# Minibinder substitutions against an anti-sigma factor antagonist

A glycine lay near the middle of the site, leaving room on a target helix for neighboring hydrophobic side chains to be reached from across the interface. The target was an anti-sigma factor antagonist from the FCB group of bacteria, and the binder had 64 residues in three helices. All structures and outcomes here came from prediction, and none from experiment.

Target sequence: MKLNSREQNGVIVLELKGKIMGGPDATVLKEAIREHVNKNAKNVVIDLKEVDWMNSTGLGIMISCLKTVREAGGEMRLSNVTDKIKSLLTITKLITVVDAYNSTDEAVASIGKQ

Starting binder: SSEAAELIKELIKENKEDAKNMDDPEDKKFLKDFFKALAKIFGEEGDEELKKAVEAFIKWLEEN

Co-folded model of the target and the binder:
Amino acid sequence: MKLNSREQNGVIVLELKGKIMGGPDATVLKEAIREHVNKNAKNVVIDLKEVDWMNSTGLGIMISCLKTVREAGGEMRLSNVTDKIKSLLTITKLITVVDAYNSTDEAVASIGKQ
Amino acid sequence: SSEAAELIKELIKENKEDAKNMDDPEDKKFLKDFFKALAKIFGEEGDEELKKAVEAFIKWLEEN
């Protein structure tokens, strides 16, 4: 898995590419989130446009990231979720606990709205 | 923390309601694997209370 970080309207956008399968993927993503949270950049959108698969561990990593962001007082969103990934979010009920959007612009715009 | 605990309680609650009507054995297996991975992740992070909550739910899934 590859990760690119950028900022959009005060929100950190993490652009992931490839498959999210565990181990090294957890380290990369958790360290990126922790680094931004330590700099008070605690609102995060995870852009899944170029993620074509996750296994059960990959979904667990998403929960761990959500936990870290919320513990820091931030908000996390998913964007550009493919139909396959949406099916996995639905099976696990992650769709009910993490907000997912069709576009990164929509996800970023949702930050701060309750 | 209370934020993490509420997140996991909500996730378990939603899955309990859905699991009662889940017929596809491949979906059930994926769900069990997901919660097993989650328990392992919480254990590695030192979140023993969250790990235990997830493990209790895995046991419930195996019985239902």

Binder helix 2 initially placed F34, L38 and I41 around that glycine, target G60, while helix 1 ran past target K67, V97 and K93. Each mutant was compared with the parent, the best design up to that point.

## L11E/N15Q/F30H

Predicted affinity was far lower. In the parent, binder L11 touched target I63, K93, L94 and V97, N15 hydrogen-bonded to the target T92 backbone, and F30 lay against target N55, S56, L59, L88 and T92. The mutant could not be placed reliably. Added polarity at hydrophobic contacts was a plausible cause, but the substitutions could not be separated.

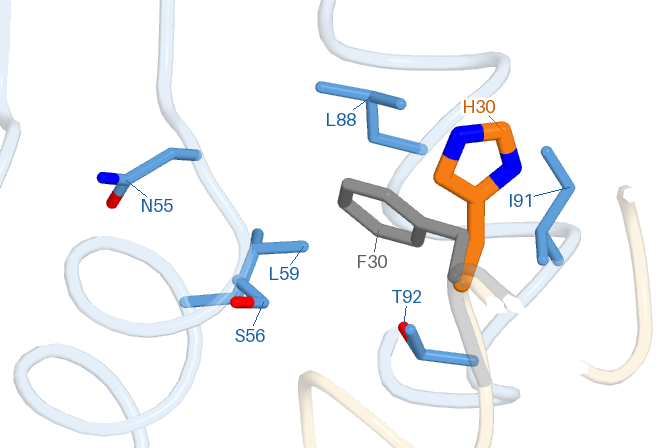
F30H laid onto the parent's pose near target L59, L88 and T92, with the old side chain gray, the new one orange and target residues blue. The close-ups each come from a single predicted structure, whose polar contacts are dashed; the text follows the consensus of the predictions, so the two can differ.

## I41E

This mutant came out far behind in the prediction. Binder I41 had covered target G60 and I61, and with glutamate there, no dependable complex emerged. Those nonpolar neighbors probably offered nothing to repay stripping water from a carboxylate.

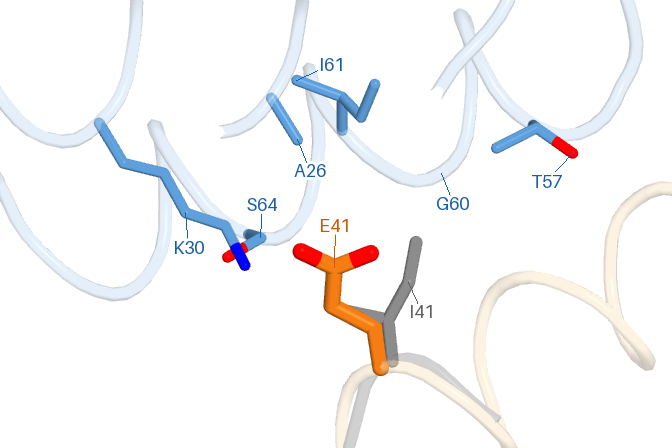
I41E overlaid on the parent's pose beside target G60 and I61.

## F30Q

Predicted affinity fell steeply, and the binding position became uncertain. This isolated binder F30 as important. Glutamine is polar and flexible, and likely could not replace the ring's hydrophobic contact with target L59 and L88.

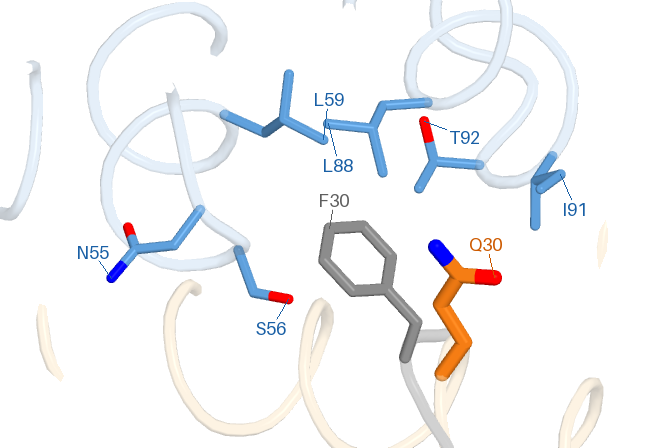
F30Q among target S56, L59, L88 and T92.

## E3F/L11A/D27R

The prediction put this mutant about level with the parent, which was kept. Binder A11 only grazed target K93, L94 and V97, while F3 rested on target R70. Binder R27 still touched target I91 but brought positive charge near K93. Either leucine was dispensable at position 11, or new contacts offset its loss.

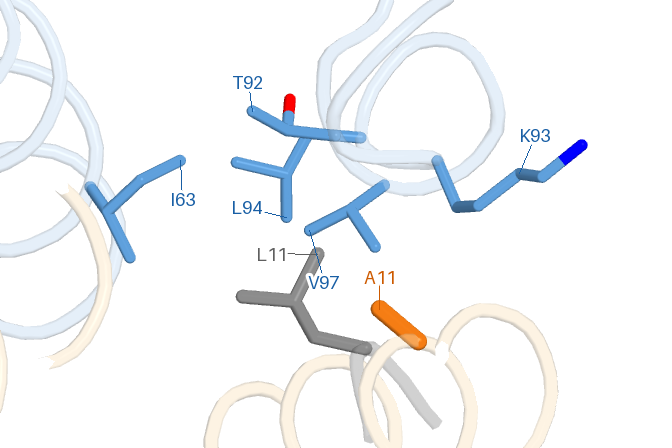
L11A facing target K93, L94 and V97.

## L11E/E14T/I41S

Predicted affinity was much lower, with no trustworthy binding arrangement. Binder E14 had lain against target K93 and T96, while L11 and I41 had covered largely hydrophobic surface. Polar residues at 11 and 41 were the likelier culprits, consistent with the earlier mutants, though neither was isolated here.

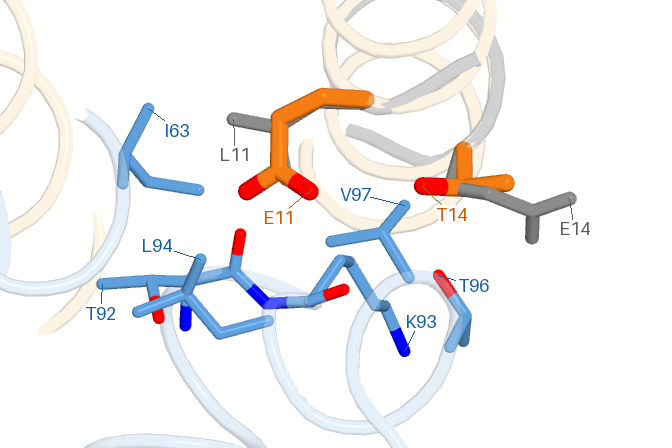
L11E and E14T superimposed on the parent's pose near target K93, L94, T96 and V97.

## A4F

The mutant came out far ahead in the prediction and became the parent. Binder A4 had touched target K67 and E71, whereas F4 reached I63, L66 and K67. The ring probably filled hydrophobic space that a methyl group could not, helped by the lysine's aliphatic stem. Nearby, binder E14 gained a hydrogen bond to target T96, and binder L7 and L11 let go of target L66 and I63, respectively.

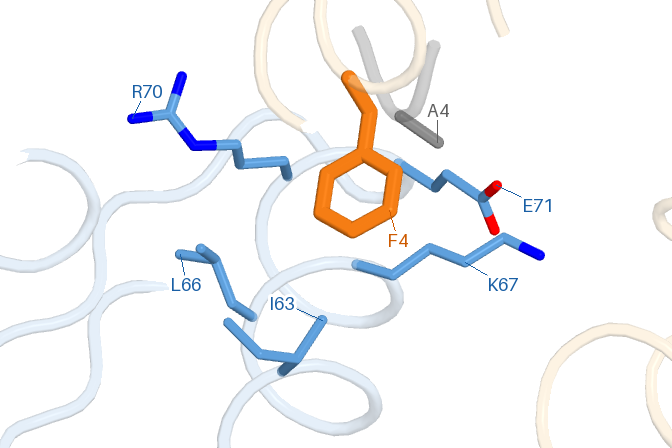
A4F beside target I63, L66 and K67.

## L7A/F30Y/D33N

Predicted affinity was lower. Binder L7 had rested on target R70 and V97, which alanine scarcely reached. Binder Y30 kept the ring's contacts and added hydrogen bonds to the target backbone at M54 and N55, while position 33 remained marginal to target S56. Lost packing at 7 or the cost of burying a hydroxyl may have outweighed the new bonds.

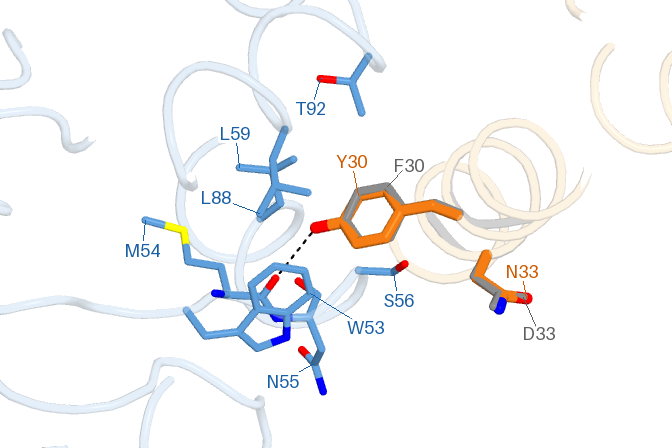
F30Y and D33N near target M54, N55, S56 and L59.

## L7M/E14I/K16R

This combination came out ahead in the prediction, and all three substitutions were carried forward. Binder M7 touched target L66 and V97, where leucine had touched R70 and V97. Binder I14 traded the hydrogen bond to target T96 for packing against K93, and position 16 stayed clear of the target. Better nonpolar coverage could explain the gain, but no single substitution could be credited.

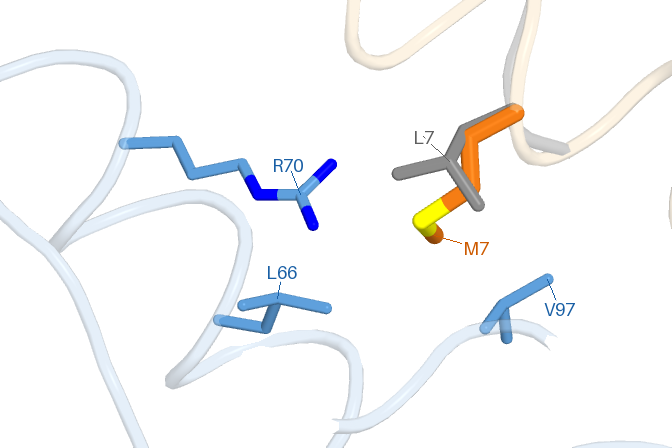
L7M next to target L66, R70 and V97.

## D18S/F30L/E45K

Predicted affinity hardly moved, and the parent stood. Binder S18 lost the salt bridge to target K93. Binder K45 merely lay against target K67, giving up glutamate's salt bridges to K30 and K67 and its hydrogen bond to S64. Binder L30 touched target S56, L88, I91 and T92. Taken with F30Q, this suggested that position 30 needed hydrophobicity more than aromaticity, and that these salt bridges added little on balance.

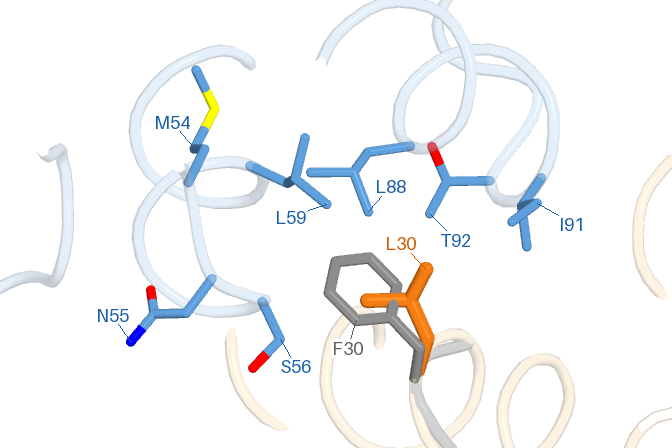
F30L amid target S56, L88, I91 and T92.

## E55A

The prediction was essentially unchanged, so the substitution was not kept. Binder position 55, on helix 3, made no lasting target contact with either side chain.

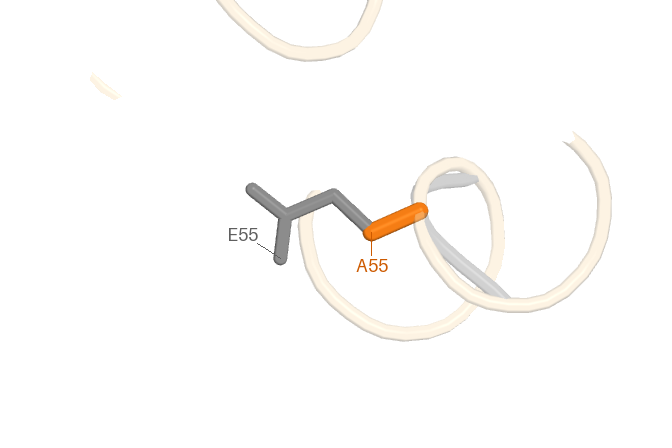
E55A, with no target residue close enough to draw.

## N15S

The mutant fell behind in the prediction. Binder N15 had hydrogen-bonded to the target T92 backbone and leaned on K93, and serine only brushed both. It was probably too short to place its polar group where the amide had been.

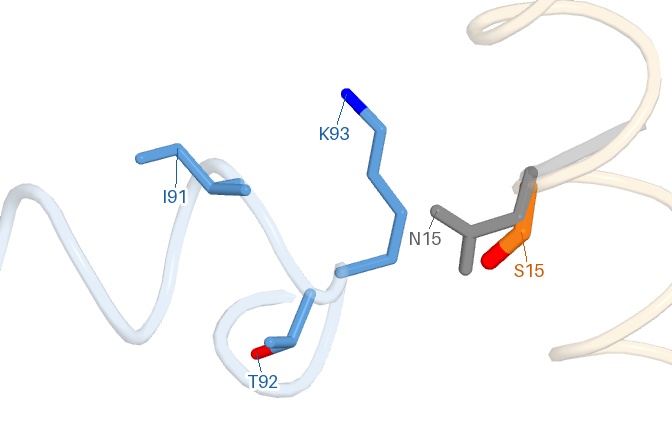
N15S opposite target T92 and K93.

## F4Y/I8N/F30L

Predicted affinity dropped sharply, and no reliable complex was obtained. Binder F4 had covered target I63, L66 and K67, with I8 just reaching I63. Because F30L had been tolerated in another combination, suspicion fell on the new polar groups at 4 and 8, although a combined effect remained possible.

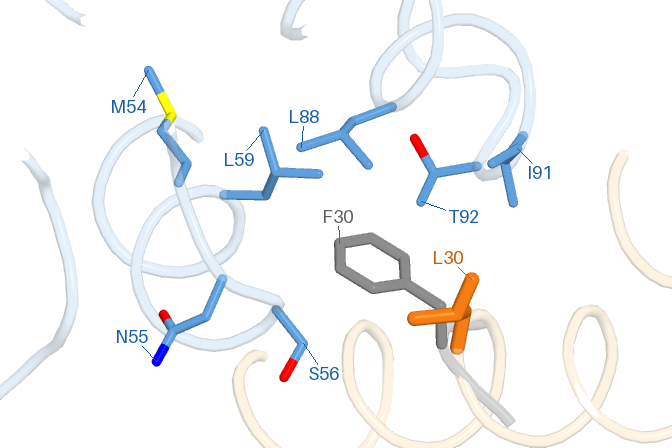
F30L set onto the parent's pose near target L59, L88 and T92.

## L31E

This substitution came out far behind in the prediction, leaving the binding position unresolved. Binder L31 had rested on target T92, a modest contact for so large an effect. Glutamate may have buried a charge at the interface or disturbed the packing between the binder's own helices.

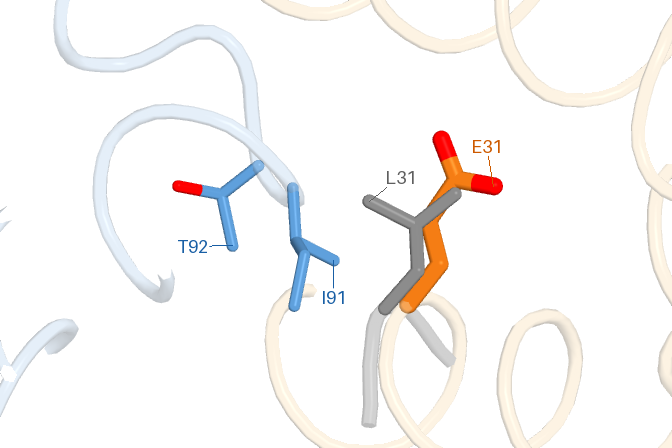
L31E placed on the parent's pose by target I91 and T92.

## E3A/K32L/I58A

Predicted affinity was higher, and this mutant became the parent. None of these binder positions touched the target consistently before or after, so contacts did not explain the gain. An effect on the binder's own fold was possible.

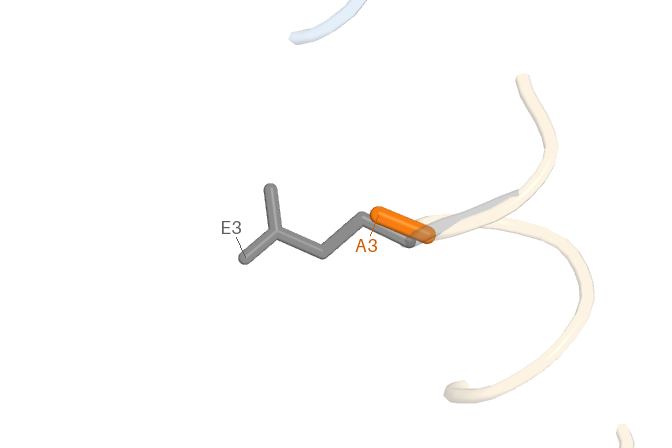
E3A, with no target residue near enough to show.

## E26G

The mutant drew level in the prediction and was not adopted. Binder position 26 had no persistent target contact either way, and glycine's tendency to loosen helices carried no apparent cost there.

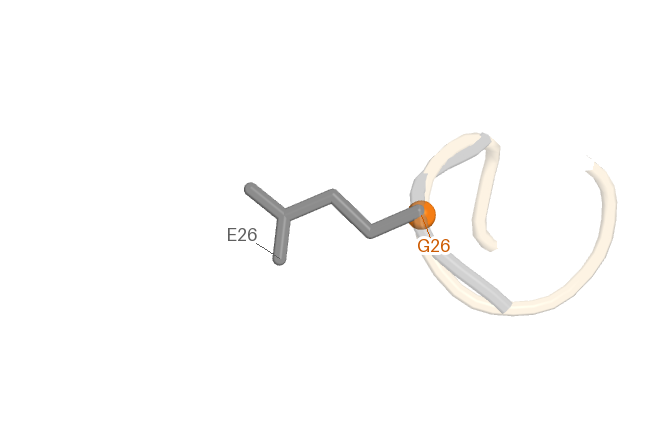
E26G, with no target residue within drawing range.

## D18E

Predicted affinity stayed about the same, and aspartate was retained. Binder E18 still touched target K93 but lost the salt bridge, while binder F42 regained contact with target K67. As with D18S, the ion pair appeared expendable, perhaps because water competed for both charges.

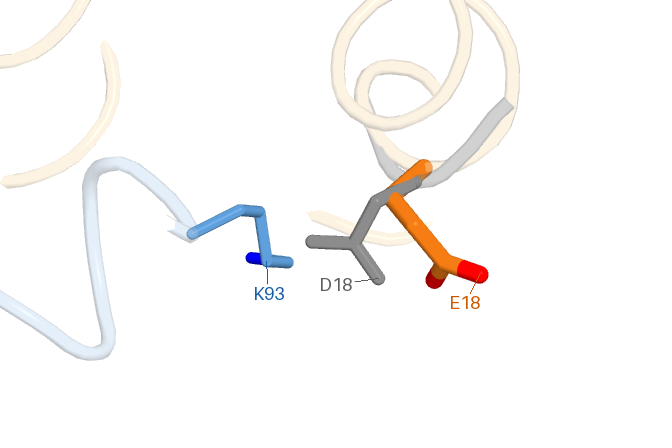
D18E alongside target K93.

## E10R/F35Y/A56E

The prediction showed no real difference, and the parent remained. These binder positions had no sustained contact with the target in either design, which probably explained their tolerance of altered charge and polarity.

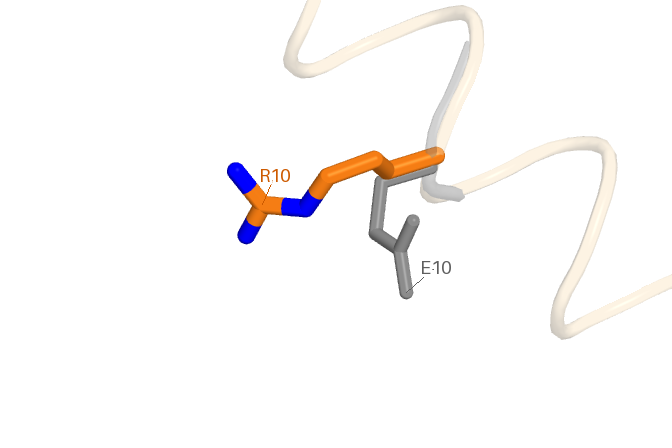
E10R, with no target residue nearby to display.

## D27A

This mutant tied with the parent in the prediction and was set aside. Binder A27 touched target I91, as aspartate had, and as arginine had earlier. That contact seemed to need no particular charge or length.

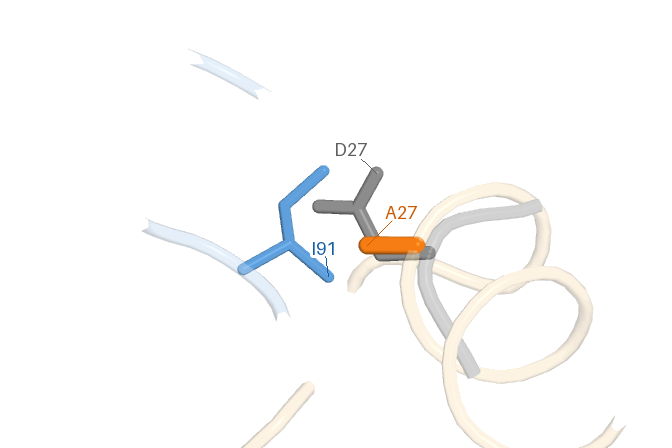
D27A against target I91.

## M7F

Predicted affinity was similar, so methionine stayed. Binder F7 covered the same target residues, L66 and V97. Elsewhere, binder L31 and F42 picked up target I91 and K67, respectively, while binder D47 approached the like-charged target E71. Either large hydrophobic side chain appeared to serve at position 7.

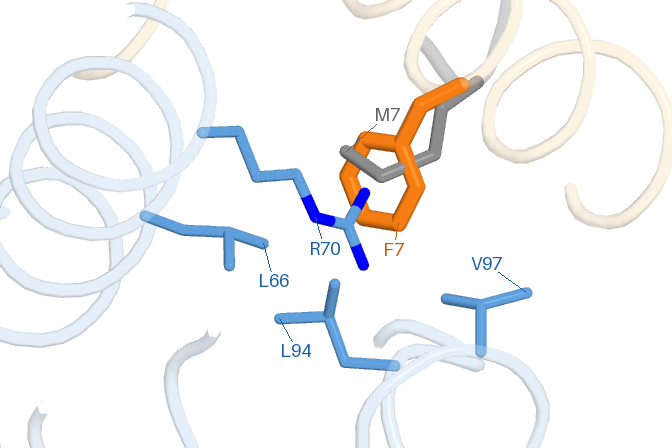
M7F near target L66 and V97.

## The resulting design

The best design carried E3A/A4F/L7M/E14I/K16R/K32L/I58A. It came out far ahead of the starting binder in the prediction, with a confidently modelled interface.

Final binder: SSAFAEMIKELIKINREDAKNMDDPEDKKFLLDFFKALAKIFGEEGDEELKKAVEAFAKWLEEN

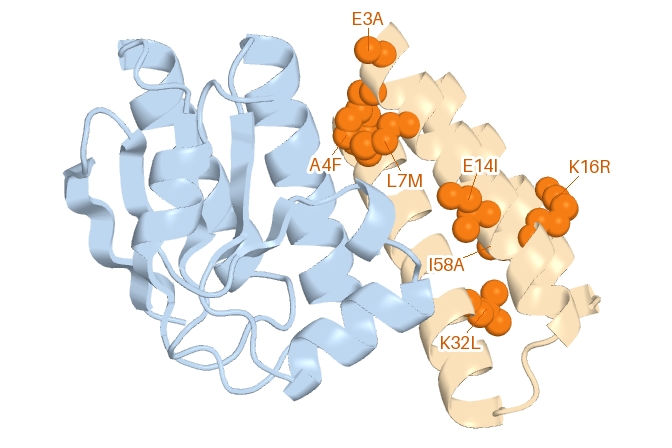
The whole final complex, with the target pale blue, the binder pale orange and side chains that differ from the start as orange spheres.

## What the predictions favored

The predictions favored hydrophobic coverage along binder helices 1 and 2. Phenylalanine at binder position 4, against target I63, L66 and K67, gave the clearest single gain. Position 7 suited methionine or phenylalanine over target L66 and V97. Position 30 suited phenylalanine, or leucine in one combination, near target L88 and T92. Binder L31 on target T92 and I41 on target G60 and I61 were best left nonpolar. Binder F34 and L38 also lay on the hydrophobic patch but were never varied.

Among polar contacts, the predictions favored binder N15, long enough to bond to the target T92 backbone. The salt bridges from binder positions 18 and 45 appeared less important, and position 27 was permissive.

The substitutions to avoid were glutamate at binder positions 31 and 41, glutamine at 30 and serine at 15. Glutamate at 11 and polar groups at 4 and 8 were also suspect, though they were tested only in combinations.